# A nanobody against a Deinococcus N-acetyltransferase

The target was an N-acetyltransferase from Deinococcus, or possibly one domain of it. The site combined a helical face of aromatic and charged side chains with neighbouring strands and loops.

Target sequence: MIDLSMFDAFPILQTERLVLRDIRETDISDVFQLFSNPEVTRFHGTSTFMEEKQAAEFVNFVQSRYREKTGIRWAITLRDTGAFIGTVGMNSIIQHRTVIGYDLSEAHWGRGYMPEAVQAMLEYAFSVGLYRVQAMVIPGNQASVRVLEKLGFREEGLLRSWYHWEGRYWDMLSFSLLKPEFRPESRRFSGVQH

Starting nanobody: QVQLQESGGGLVQAGGSLRLSCAASGSDISIYSMGWYRQAPGKQRELVAHSSTDGSTDYADSVKGRFTISRDNAKNTVYLQMNSLKPEDTAVYYCNAINRFTRDLIGRYWGQGTQVTVSS

The nanobody reached the site mainly through its CDR1 and CDR3 loops. Numbering runs sequentially along each chain, rather than by an antibody scheme.

Structures and mutation effects alike were computed, with nothing measured. Each mutant was built on the working design, the best so far, and compared with it.

## CDR1 and the flanks of CDR3

Once I31L was made in CDR1, the binder was predicted to grip the target more tightly. Ile31 had rested against the target's Lys53, Gln54 and Glu57, and leucine kept Lys53 and Glu57. Its different branching may have suited this surface, though the contacts did not explain the gain. This became the working design.

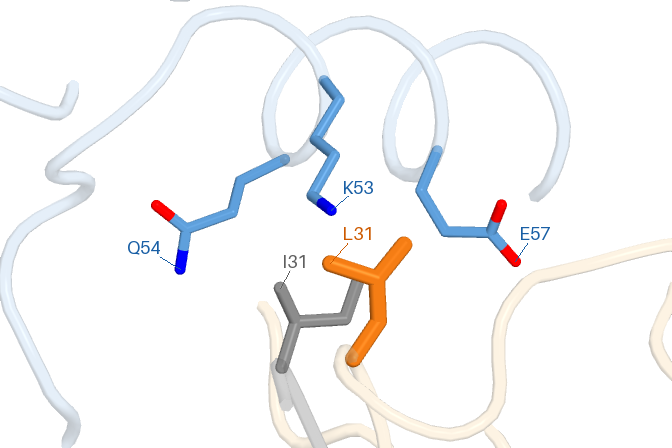
I31L beside the target's Lys53, Gln54 and Glu57, with the old side chain gray, the new one orange and target residues blue. Throughout, dashed lines are the polar contacts of just the one model drawn; the text counts only contacts that most of the models share.

For predicted binding, the CDR3 pair I98E and G107A was beneficial. Ile98 had made no consistent contact, while glutamate grazed the target's Trp165. Gly107 had only brushed the target's Phe61, and alanine settled against it, plausibly by supplying a methyl group for the ring. Either mutation could have been responsible, and both were carried forward.

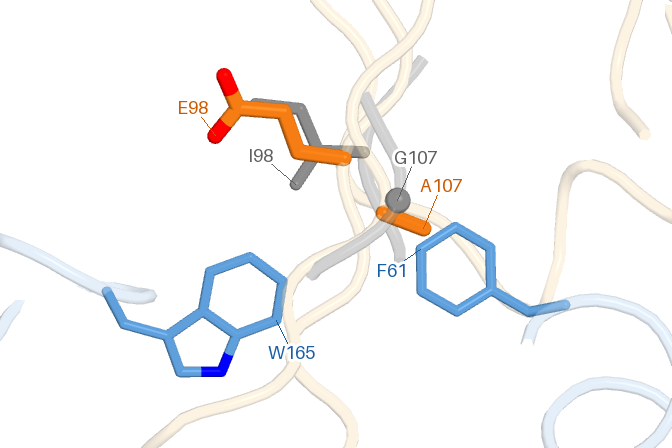
I98E and G107A with the target's Trp165 and Phe61.

## CDR3 on the helix and strands

With F101H and D104W in CDR3, predicted affinity fell sharply. Histidine kept the contacts of Phe101 with the target's Glu57, Phe58 and Phe61, but was more polar. Tryptophan lay against the target's Asn91 and Met136, giving up the salt bridge from Asp104 to the target's Arg73 and its hydrogen bonds to Asn91. Either change could have been costly, and both were dropped.

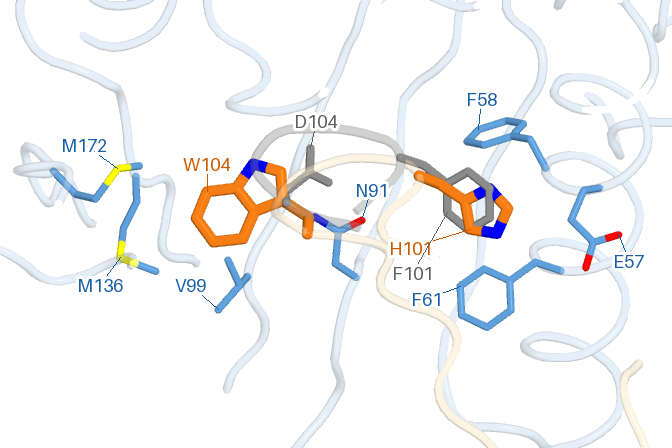
F101H and D104W among target residues including Glu57, Phe58, Phe61, Asn91 and Met136.

Swapped into the working design, A107V and Y109A in CDR3 impaired modelled binding. Valine met the target's Phe61 as alanine had, while shortening Tyr109 removed its faint contact with that ring. Crowding at one position or lost support at the other was possible. Neither mutation was kept.

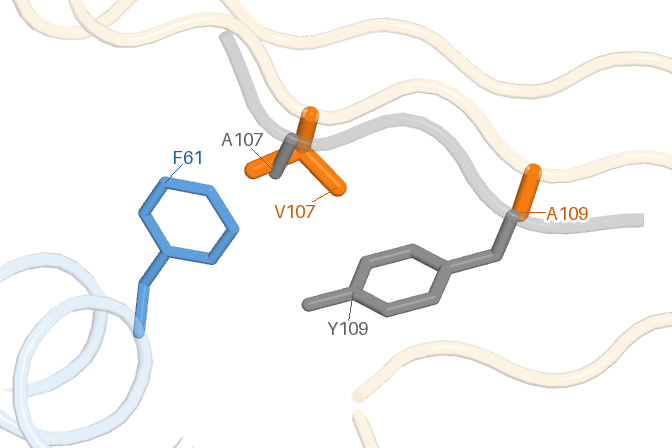
A107V and Y109A near the target's Phe61.

## CDR1 and the CDR3 contacts with target loops

Introducing L31Y in CDR1 and R100T in CDR3 greatly decreased predicted affinity. Tyrosine reached the target's Glu51 with a hydrogen bond but lost the contact with Glu57. Thr100 kept the backbone bond to the target's Thr46, yet no longer lay against the target's Trp165, perhaps lacking arginine's reach. The pair was discarded.

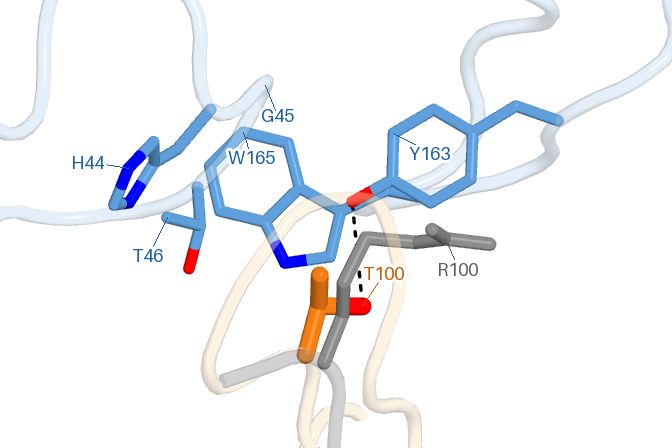
R100T beside the target's His44, Thr46, Tyr163 and Trp165.

Once G26N was made in CDR1, the binder was expected to hold on about as tightly as before. Neither glycine nor asparagine engaged the target consistently, which probably explained the indifference. Gly26 stayed.

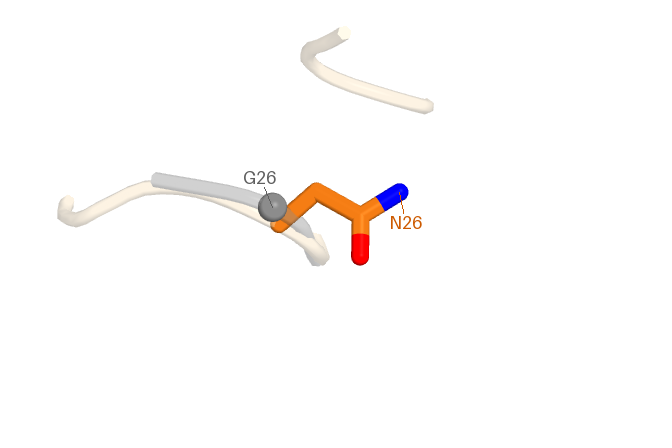
G26N, with no target residue close enough to be drawn.

For modelled binding, S27T in CDR1 together with R103V in CDR3 was beneficial. Threonine preserved serine's hydrogen bond to the target's Glu57. Valine kept the backbone pairing with the target's His44 and traded arginine's bond to the Met136 backbone for contact with the target's Ile138 and Met172. A compact hydrophobic group plausibly suited those nonpolar neighbours, though its effect was not isolated. Both mutations joined the working design.

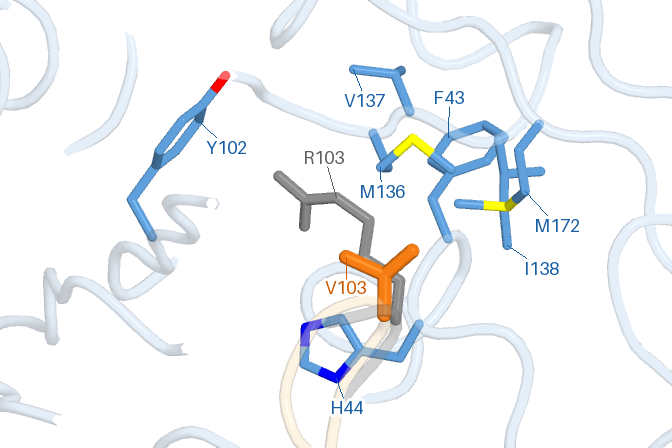
R103V among target residues including His44, Met136, Ile138 and Met172.

## Around the target's Phe61 and Glu57

Where N99R and A107Y were made in CDR3, predicted affinity plunged. Asn99 had skimmed the target's Trp165, whereas arginine brushed the stretch from Thr46 to Glu57. Tyr107 spread beyond the target's Phe61 onto Glu57 and Phe58. Meanwhile CDR1 lost its hold on the target's Lys53, suggesting that the added bulk had displaced it. The mutant was set aside.

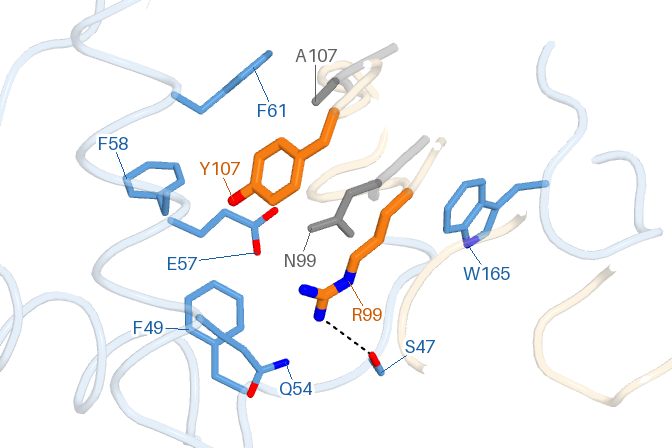
N99R and A107Y with target residues including Phe49, Glu57, Phe58, Phe61 and Trp165.

Swapped in alone, Y109M in CDR3 weakened predicted binding. Methionine lost tyrosine's light touch on the target's Phe61, and the binder's Leu105 came away from the target's Arg73. Tyrosine may have supported the loop's shape more than its small contact implied, and it was retained.

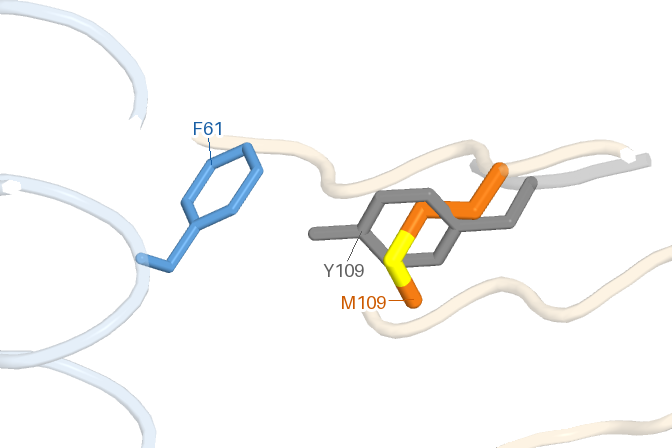
Y109M near the target's Phe61.

Introducing T27R in CDR1 and R100I in CDR3 decreased computed affinity. Arg27 turned the hydrogen bond with the target's Glu57 into a salt bridge and also bonded to Ser64. Isoleucine kept the target's Trp165 and the backbone bond to Thr46, but lost Tyr163 and the bond to the His44 backbone. Those losses may have outweighed the new charge pair, and neither mutation was adopted.

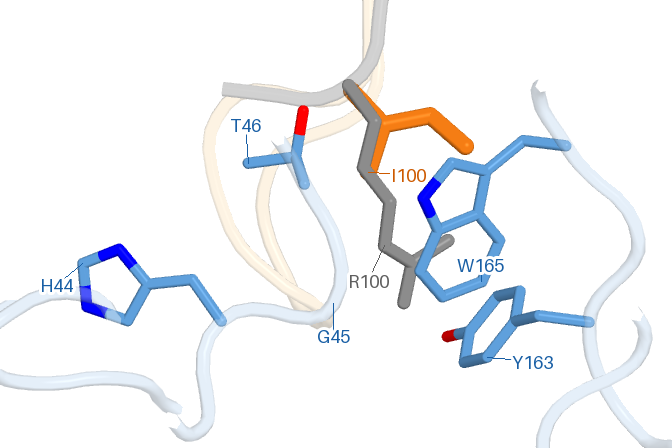
R100I beside the target's His44, Thr46, Tyr163 and Trp165.

## The CDR3 tip and its neighbours

Once T102A and D104S were made in CDR3, the binder was predicted to grip far more loosely, and its pose shifted. Thr102 had nestled against the target's Phe35 and His44, while alanine only grazed other residues. Ser104 ended up at His44, without aspartate's bonds to the target's Asn91 and Gly101. Shrinking both side chains seemed to unseat the loop, so they were left as before.

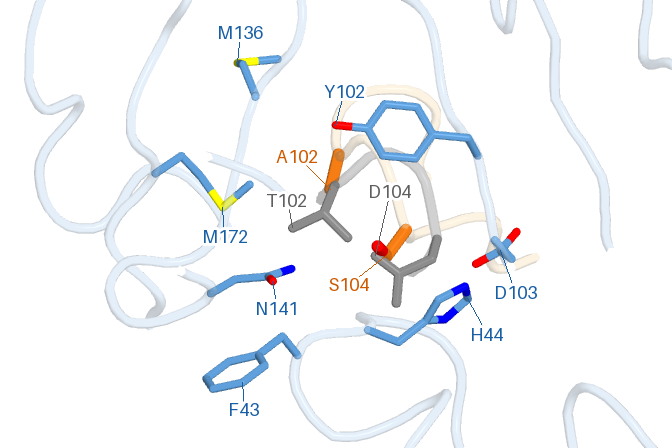
T102A and D104S near the target's Phe43, His44 and Met136, with the old binder laid onto the new pose.

For predicted binding, Y32H in CDR1 with A107P in CDR3 made little difference. Histidine lost tyrosine's hydrogen bond to the target's Glu57, though the backbone of the binder's Asp28 gained one, perhaps compensating. Proline, compact like alanine, still rested on the target's Phe61. The working design stood.

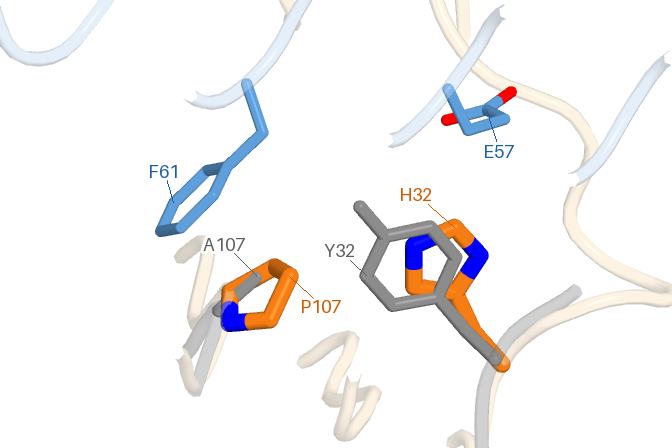
Y32H and A107P with the target's Glu57 and Phe61.

With E98P and F101R in CDR3, predicted affinity dropped steeply. Glu98 had lain against the target's Trp165, and Phe101 against Phe49, Glu57, Phe58 and Phe61. The mutant could not be placed reliably, leaving its contacts unknown. Proline may have distorted the loop, or a charge may have suited the aromatic cluster poorly. Both were rejected.

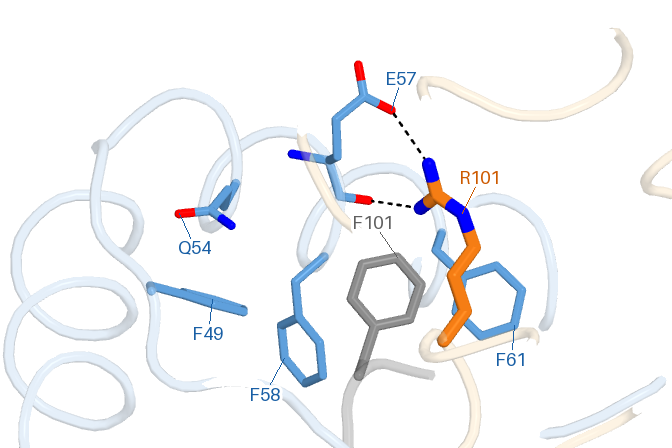
F101R with the target's Phe49, Glu57, Phe58 and Phe61.

Swapped into CDR3, F101V and Y109R severely impaired modelled binding. Again no dependable pose emerged. Valine was probably too small to replace a ring among the target's phenylalanines, but the loss of Tyr109 beside the target's Phe61 could also have contributed. Neither was carried forward.

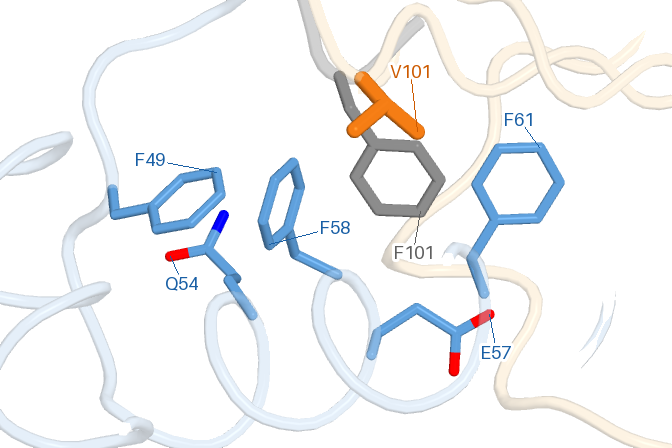
F101V with the target's Phe49, Glu57, Phe58 and Phe61.

Introducing T102H and Y109W into CDR3 lowered predicted affinity. Histidine gave up threonine's contact with the target's Phe35 and formed hydrogen bonds to the target's His44, Tyr102 and Asp103. Tryptophan sat more fully on the target's Phe61 than tyrosine had. However, the binder's Asp104 lost bonds to the target's Asn91 and Gly101, suggesting that the larger rings disturbed its seating. The pair was dropped.

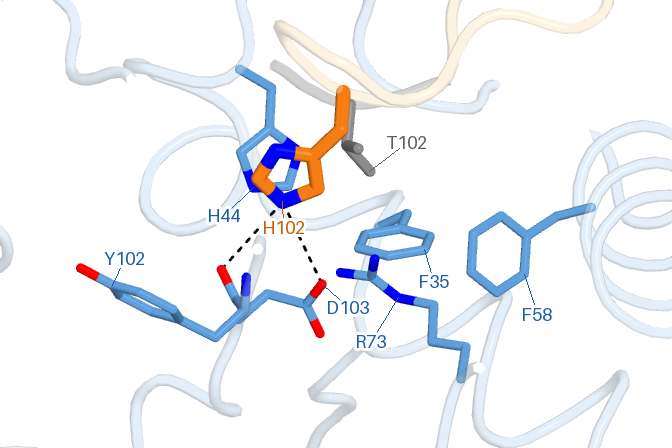
T102H among target residues including Phe35, His44, Tyr102 and Asp103.

Once T102V and L105D were made in CDR3, the binder was expected to hold the target much more weakly. Valine, lacking threonine's hydroxyl, left the target's Phe35 and His44. Aspartate formed a salt bridge with the target's Arg65 but abandoned leucine's contacts with Phe58 and Arg73. A charge was plausibly a poor substitute for that nonpolar packing, though either mutation could have hurt. Neither was kept.

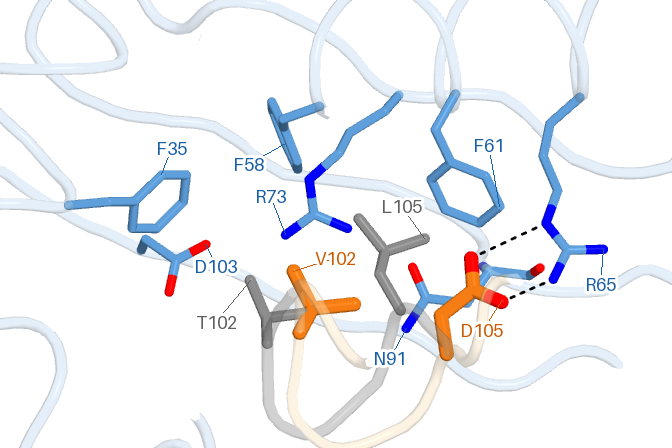
T102V and L105D among target residues including Phe35, Phe58, Arg65, Arg73 and Asn91.

## The whole interface

The best design carried S27T, I31L, I98E, R103V and G107A. Its predicted binding was far better than that of the starting nanobody, although the modelled interface was only moderately confident.

Final sequence: QVQLQESGGGLVQAGGSLRLSCAASGTDISLYSMGWYRQAPGKQRELVAHSSTDGSTDYADSVKGRFTISRDNAKNTVYLQMNSLKPEDTAVYYCNAENRFTVDLIARYWGQGTQVTVSS

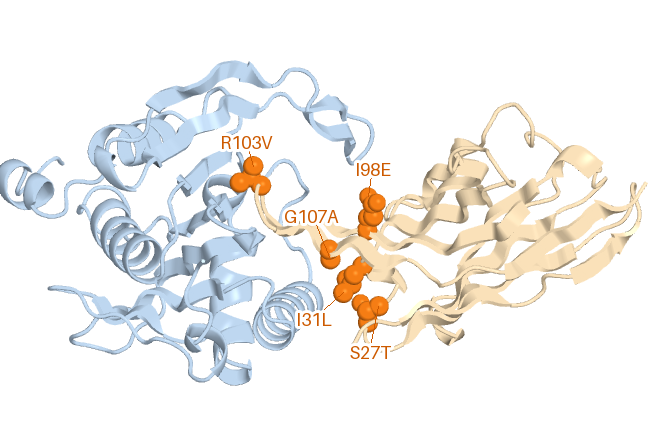
The final complex, with the target pale blue, the binder pale orange and side chains that differ from the start as orange spheres.

Most mutations came in pairs, so individual preferences remained inferences. In CDR3, the predictions favored an aromatic Phe101 among the target's phenylalanines, a nonpolar Leu105 against its Phe58, and a compact residue at 107 on its Phe61. They favored a long Arg100 spanning the target's Thr46, Tyr163 and Trp165, with Glu98 also beside Trp165. At the tip, they preferred a small, polar Thr102 by the target's His44, a hydrophobic Val103 by its Ile138 and Met172, and Asp104 hydrogen-bonded to its Asn91.

In CDR1, they favored leucine at 31, with Thr27, Asp28, Ser30 and Tyr32 supplying polar partners for the target's Lys53 and Glu57. They argued against replacing the binder's Phe101 or Tyr109, shortening Arg100, adding bulk at 99 and 107 together, or trading established packing for a new salt bridge.